Q: The target is 4a-hydroxytetrahydrobiopterin dehydratase from a Saprospirales bacterium, with this sequence: MTWKEENNKLKKEYQFKDFPQAMIWMMECSYHIEKQGHHPEWFNVYNTVKVELTTHDTGNTITEKDWKLAETMDDCYLKFSQF

The starting design is a 94-residue minibinder: MSESASIKIEELLDLFYAVLIIERSLPPNASKSEIDNAINRVKELDEKADDIIEEAVAITTDPDEISLLYLIYSFLRFLLRWLLRRLRRRRRRR

Here is the predicted structure of the unmutated complex.
Amino acid sequence: MTWKEENNKLKKEYQFKDFPQAMIWMMECSYHIEKQGHHPEWFNVYNTVKVELTTHDTGNTITEKDWKLAETMDDCYLKFSQF
Amino acid sequence: MSESASIKIEELLDLFYAVLIIERSLPPNASKSEIDNAINRVKELDEKADDIIEEAVAITTDPDEISLLYLIYSFLRFLLRWLLRRLRRRRRRR
Repeated sequence: MTWKEENNKLKKEYQFKDFPQAMIWMMECSYHIEKQGHHPEWFNVYNTVKVELTTHDTGNTITEKDWKLAETMDDCYLKFSQF
Repeated sequence: MSESASIKIEELLDLFYAVLIIERSLPPNASKSEIDNAINRVKELDEKADDIIEEAVAITTDPDEISLLYLIYSFLRFLLRWLLRRLRRRRRRR
């Protein structure tokens, strides 16, 4: 896991083979995001997704909710190692 | 989220990976027969997705859960149609 703490955010960039894989990963992440009730700031260009995690309720600080979502996104990403 | 809705969502999510497996298993120089088989497998996933969503909405009453189910189903259906179009294009060239 190579999440970076910067400016009170967790930041990571994910790389995929192509756009469909990025979209599948984002869709599976969205399911977990809704279950956890915690939403990322993320940006997609083709096969790349940049993610920033912070908790607004606490004045934009990093909380356990951010670390939980970070772990979930990494777990979902591991499924793409086989493609 | 209810346990039953989560189960159905996860069943739909599994089909995304089944789509990727079909694509990976088909080599660049696939024969007409191999492409036809892949097309049939995509059609089978399309039917399975329809069965899953029909069962899910029959047992789900929470409108937010229903909305999430349809969001995931709609994207899966788009992906299935996208792959089917690509396979049919390859089939014409073989």

How does it sit?

A: All structures and binding changes here are computer predictions, with no laboratory measurement behind them. The binder lays its first and third helices against a mostly helical surface. The first runs from the target's Tyr31, past Glu28 and Ile24, to Phe80 and Phe83. The third covers the target's Met27, Met23, Ile24 and Pro20. Each mutant is compared with the template, the best design up to that point.

Q: The binder's Ser6 only grazes the target's Tyr31 and Lys35. What does serine 6 to alanine do?

A: It is predicted to be neutral, so the template stays. Alanine still brushes Tyr31, and the hydroxyl seems to contribute little here.

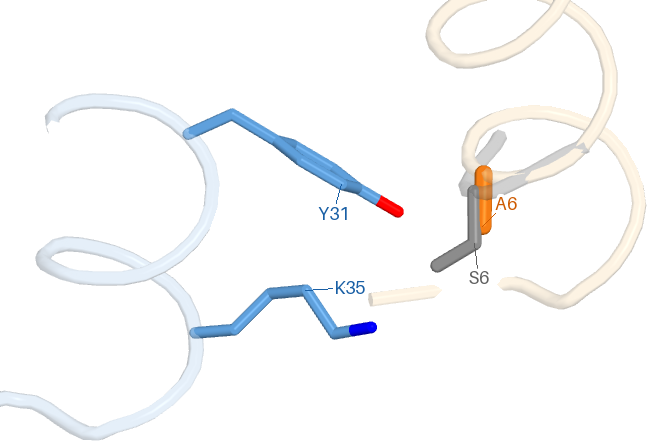
Serine 6 to alanine near the target's Tyr31 and Lys35, with the old side chain gray, the new one orange and target residues blue. These views use one predicted model apiece and draw its polar contacts as dashes; the text counts only contacts that most of the models share.

Q: In the first helix, Phe16 rests against the target's Ile24 and Met27. What about phenylalanine 16 to methionine?

A: Predicted binding is stronger, and this mutant becomes the template. Methionine touches the same residues, so the contacts alone don't explain the gain. A flexible chain may fit this hydrophobic patch more comfortably than a rigid ring.

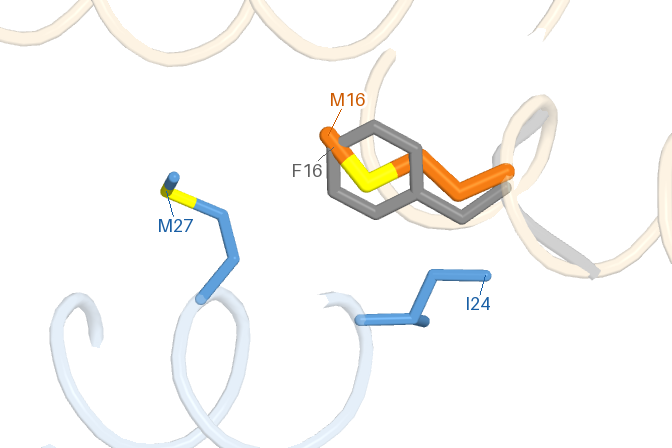
Phenylalanine 16 to methionine, with the target's Ile24 and Met27.

Q: The binder's Glu10 lies against the target's Tyr31 and hydrogen-bonds to it, while Ile72, in the third helix, touches the target's Met27. What happens with glutamate 10 to aspartate plus isoleucine 72 to alanine?

A: The modelled interaction gets much weaker, and neither is kept. Both new residues lack steady contact with the target, probably because they are too short to reach. Their shares of the loss can't be separated.

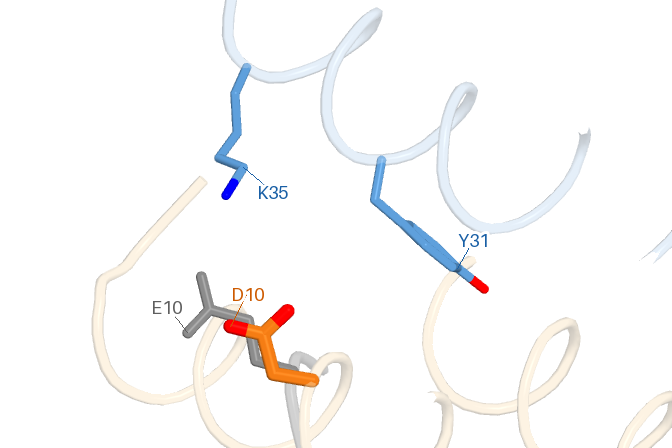
Glutamate 10 to aspartate, with the target's Tyr31 and Lys35.

Q: The binder's Ile21 leans on the target's Phe83. How does isoleucine 21 to valine fare?

A: Predicted binding is essentially unchanged, as is the template. Valine still meets Phe83, so isoleucine's extra carbon appears dispensable.

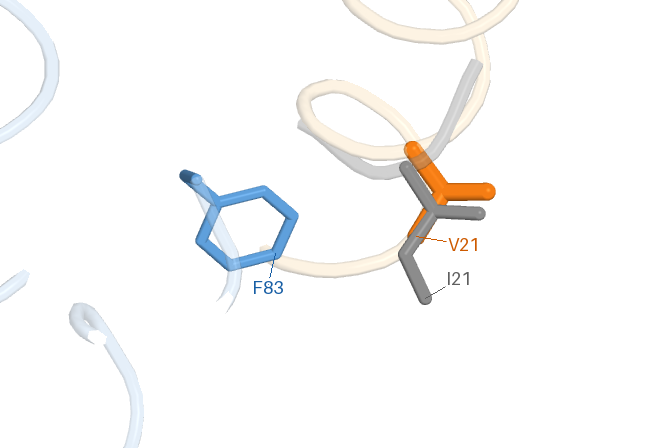
Isoleucine 21 to valine, with the target's Phe83.

Q: What about glutamate 10 to methionine alone, at the binder position that hydrogen-bonds to the target's Tyr31?

A: That is predicted to impair binding, so glutamate stays. Methionine is long enough to lie against Tyr31 but makes no hydrogen bond to it. This suggests that the position needs a polar tip as well as reach.

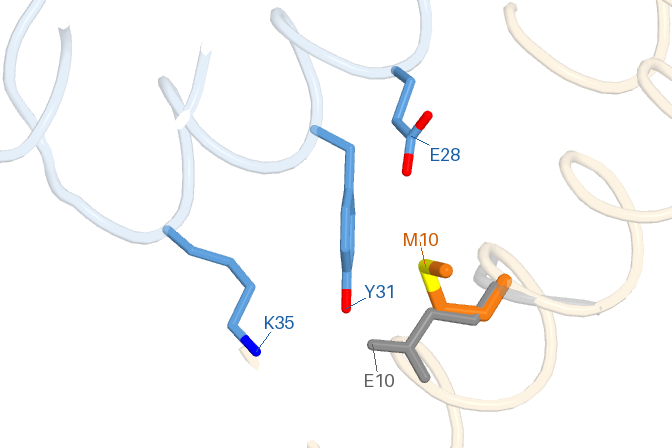
Glutamate 10 to methionine, with the target's Glu28, Tyr31 and Lys35.

Q: In the third helix, Leu79 contacts the target's Ile24. What does leucine 79 to proline do?

A: It is predicted to destabilize the complex severely and is dropped. Proline still touches Ile24, but the binder's Ile72 loses the target's Met27, Phe75 loses Ile24, and Met1 loses Lys35. Proline has no backbone hydrogen to donate within a helix, so it probably distorts this one and displaces other side chains.

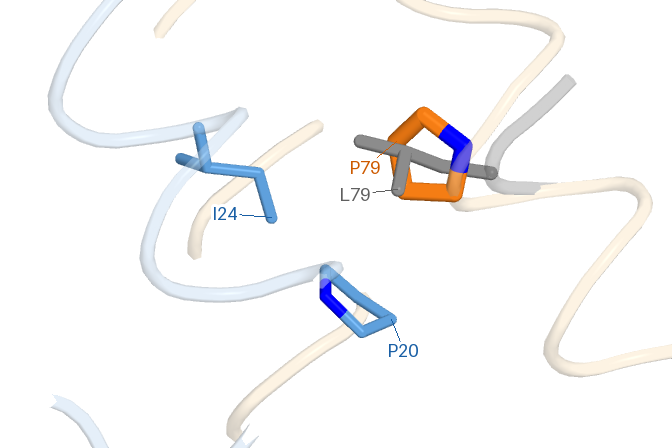
Leucine 79 to proline, with the target's Pro20 and Ile24.

Q: The binder's Phe75 spans the target's Met23, Ile24 and Met27. And phenylalanine 75 to tryptophan?

A: This substitution is predicted to be neutral and isn't carried forward. Tryptophan keeps Met23 and Met27 but gives up Ile24, while the binder's Leu68 picks up the target's Glu34 and Leu79 picks up Pro20. The gains and the loss may roughly cancel.

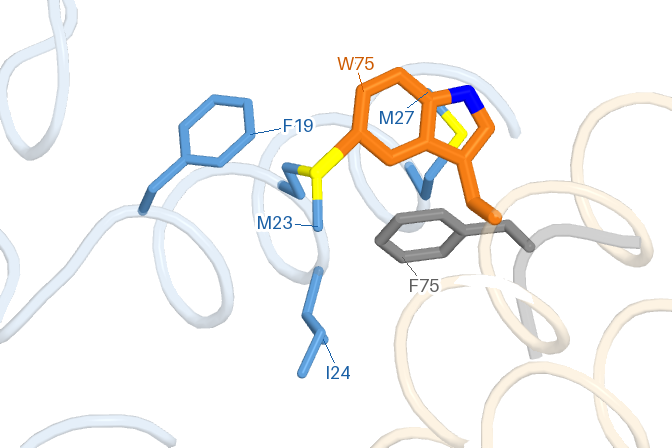
Phenylalanine 75 to tryptophan, with the target's Phe19, Met23, Ile24 and Met27.

Q: In the first helix, Leu13 sits against the target's Glu28 and Tyr31. What comes of leucine 13 to isoleucine?

A: The modelled interaction gets stronger, and Ile13 joins the template. Its partners are the same, so the cause isn't evident. Branching closer to the backbone may give a snugger fit beside the tyrosine ring.

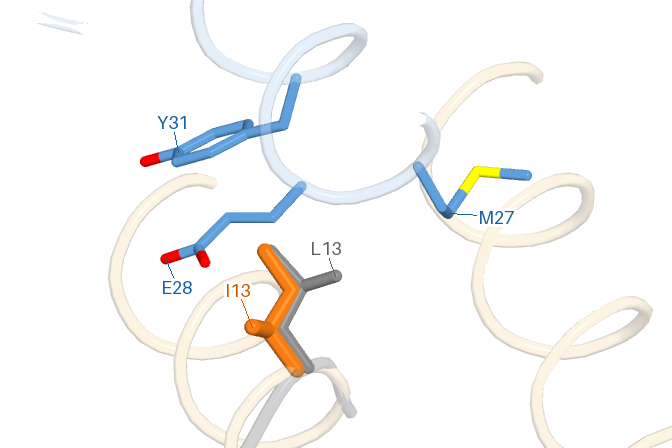
Leucine 13 to isoleucine, with the target's Met27, Glu28 and Tyr31.

Q: The template's Leu68 touches the target's Glu34, and its Ile72 touches Met27. What about leucine 68 to phenylalanine together with isoleucine 72 to phenylalanine?

A: The pair is predicted to be beneficial, and both enter the template. Each ring keeps the old partner and also reaches the target's Tyr31, as does the binder's Ser6. Meanwhile the binder's Met1 loses the target's Lys35, and Met16 loses Met27. Enclosing Tyr31 with aromatic rings plausibly outweighs those losses, though neither substitution can be credited alone.

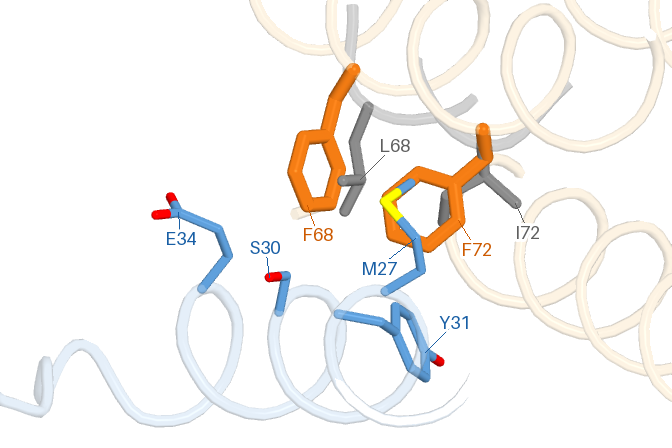
Leucine 68 and isoleucine 72 each changed to phenylalanine, with the target's Met27, Ser30, Tyr31 and Glu34.

Q: The binder's Ile13 lies against the target's Glu28 and Tyr31. What does isoleucine 13 to arginine do?

A: Predicted binding is far weaker, so isoleucine stays. Arginine forms a salt bridge with Glu28, and the binder's Phe68 gains the target's Ser30. However, arginine loses Tyr31 and brings its positive charge close to the target's Lys79. The salt bridge apparently can't pay for the lost hydrophobic packing and the repulsion.

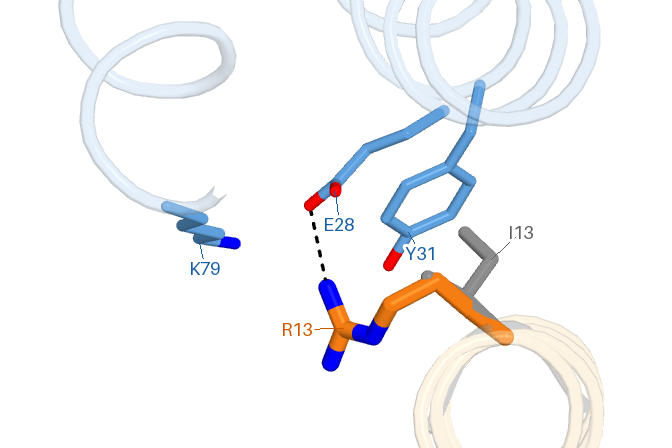
Isoleucine 13 to arginine, with the target's Glu28, Tyr31 and Lys79.

Q: The binder's Phe72 contacts the target's Met27 and Tyr31, and Phe75 covers Met23, Ile24 and Met27. How about phenylalanine 72 to isoleucine with phenylalanine 75 to glutamine?

A: Together they are predicted to be deleterious, and both rings are retained. Each new residue touches only Met27, which the binder's Leu71 no longer reaches. The binder's Met16, Phe68 and Leu79 gain the target's Met27, Ser30 and Pro20, respectively. Poorer coverage of the hydrophobic surface is the likely cost, but it can't be pinned on either substitution.

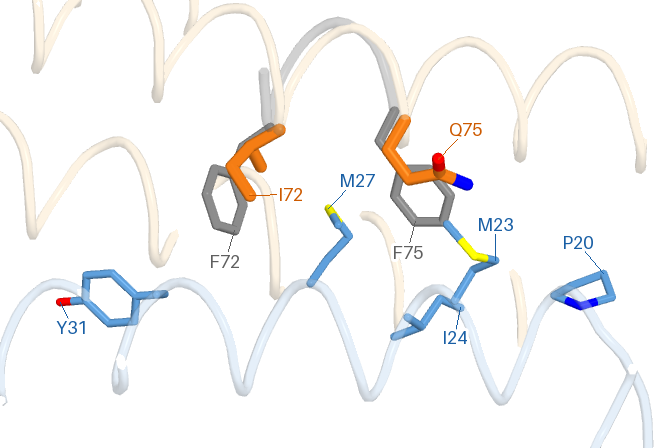
Phenylalanine 75 to glutamine and phenylalanine 72 to isoleucine, with the target's Pro20, Met23, Ile24, Met27 and Tyr31.

Q: In the first helix, Ile9 rests on the target's Tyr31. What is the effect of isoleucine 9 to valine?

A: The modelled interaction stays about the same, and the template keeps isoleucine. Valine also reaches Tyr31, so a slightly smaller hydrophobic group seems sufficient.

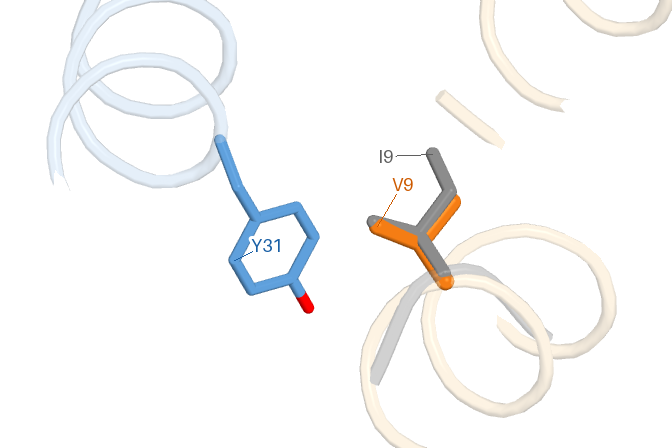
Isoleucine 9 to valine, with the target's Tyr31.

Q: In the third helix, Phe78 has no consistent contact with the target. What about phenylalanine 78 to tryptophan?

A: It is predicted to stabilize the complex, and this mutant is the new template. Tryptophan settles against the target's Phe19 and Pro20. Its larger ring system probably spans a gap that phenylalanine can't, extending the interface onto nonpolar surface.

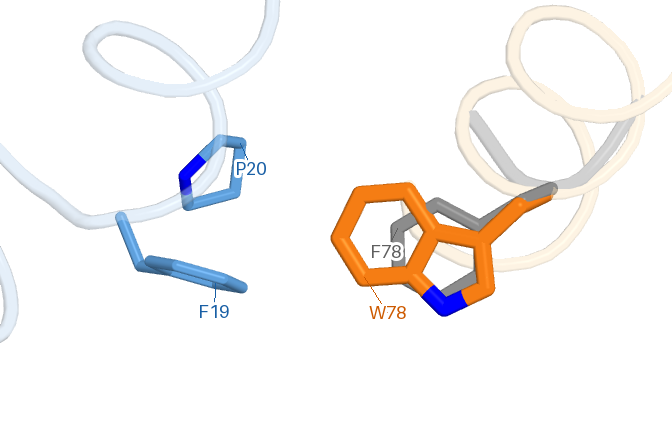
Phenylalanine 78 to tryptophan, with the target's Phe19 and Pro20.

Q: The binder's Phe72 bridges the target's Met27 and Tyr31. What happens with phenylalanine 72 to arginine?

A: Predicted binding is weaker, so Phe72 remains. Arginine hydrogen-bonds to the target's Ser30 and the backbone of Met27, and still touches Tyr31. The binder's Met16 regains Met27, but Phe68 loses Tyr31. The hydrogen bonds apparently don't make up for breaking the aromatic cluster and drawing a charge away from water.

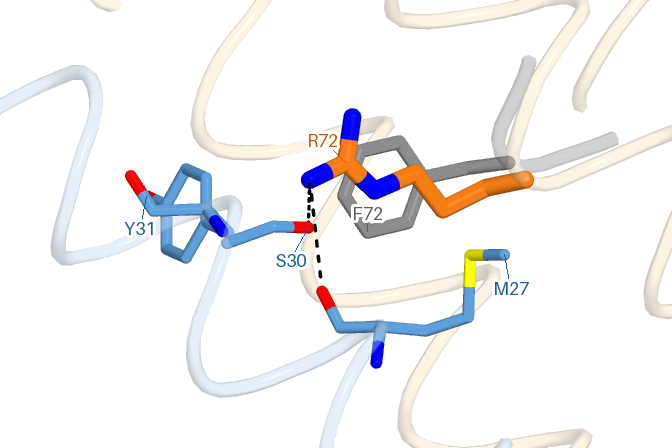
Phenylalanine 72 to arginine, with the target's Met27, Ser30 and Tyr31.

Q: The binder's Phe75 lies over the target's Met23, Ile24 and Met27, and Leu79 meets Ile24. What about phenylalanine 75 to tyrosine plus leucine 79 to phenylalanine?

A: This mutant is predicted to impair binding and is set aside. Both residues keep the old contacts, while Tyr75 adds a hydrogen bond to the backbone of the target's Pro20 and Phe79 adds packing against that proline. The contacts therefore don't account for the loss. Crowding or a partly buried hydroxyl could, and either substitution might be responsible.

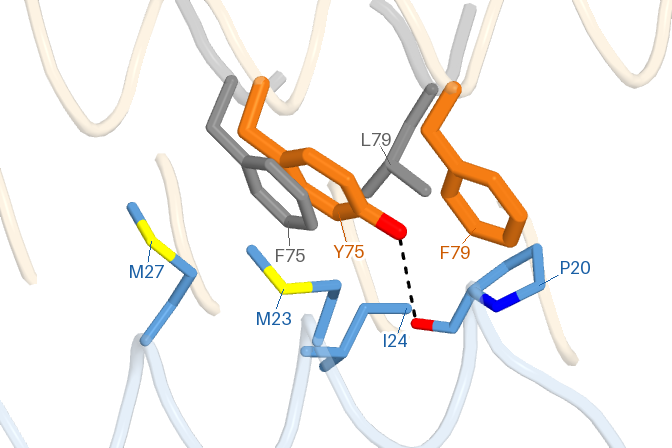
Phenylalanine 75 to tyrosine and leucine 79 to phenylalanine, with the target's Pro20, Met23, Ile24 and Met27.

Q: In the current template, Met1 on the leading loop touches the target's Tyr31 and Lys35, and Ile9 touches Tyr31. What do methionine 1 to leucine and isoleucine 9 to glycine do together?

A: They are predicted to be strongly deleterious, and neither is kept. Leu1 retains only Tyr31, Gly9 makes no steady contact, and the binder's Ser6 loses Tyr31 too. Glycine removes a hydrophobic side chain and tends to loosen helices, which makes it a plausible cause, but its effect isn't isolated.

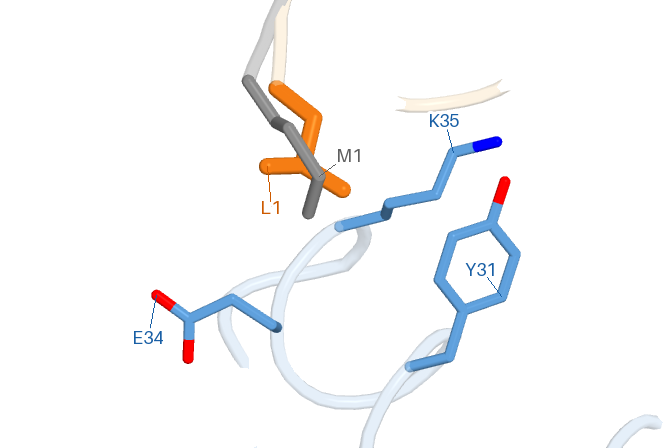
Methionine 1 to leucine, with the target's Tyr31, Glu34 and Lys35.

Q: Which design is best overall?

A: The one that adds Ile13, Met16, Phe68, Phe72 and Trp78 to the starting design. Its predicted binding is far stronger than at the start, and its interface is modelled with confidence. Its sequence is: MSESASIKIEELIDLMYAVLIIERSLPPNASKSEIDNAINRVKELDEKADDIIEEAVAITTDPDEISFLYLFYSFLRWLLRWLLRRLRRRRRRR

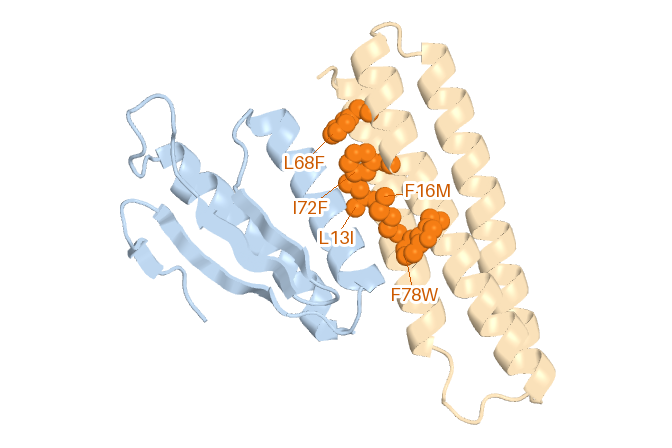
The final complex, with the target pale blue, the binder pale orange and side chains that differ from the start as orange spheres.

Q: What does this target want from a binder?

A: The predictions favor broad hydrophobic coverage with well-placed hydrogen bonds. Around the target's Tyr31, they favor isoleucine or valine at binder position 9, hydrogen-bonding glutamate at 10, isoleucine at 13, and the phenylalanine pair at 68 and 72. Over the target's Met23, Ile24 and Met27, they favor flexible methionine at 16 and phenylalanine at 75, where tryptophan is tolerated, with leucine alongside at 79. The target's Phe19 and Pro20 suit a large ring at 78.

The binder's Tyr17, Leu20 and Arg24 cover the end near the target's Phe83, with Tyr17 hydrogen-bonding to the target's Glu28 and Arg24 to Gln82. None of them is varied, so their preferences are unknown.

The predictions disfavor arginine at 13 or 72, proline within the third helix, and combinations that shorten side chains until they lose the target. An added salt bridge or hydrogen bond is no guarantee of stronger predicted binding, especially when it costs packing around the target's Tyr31.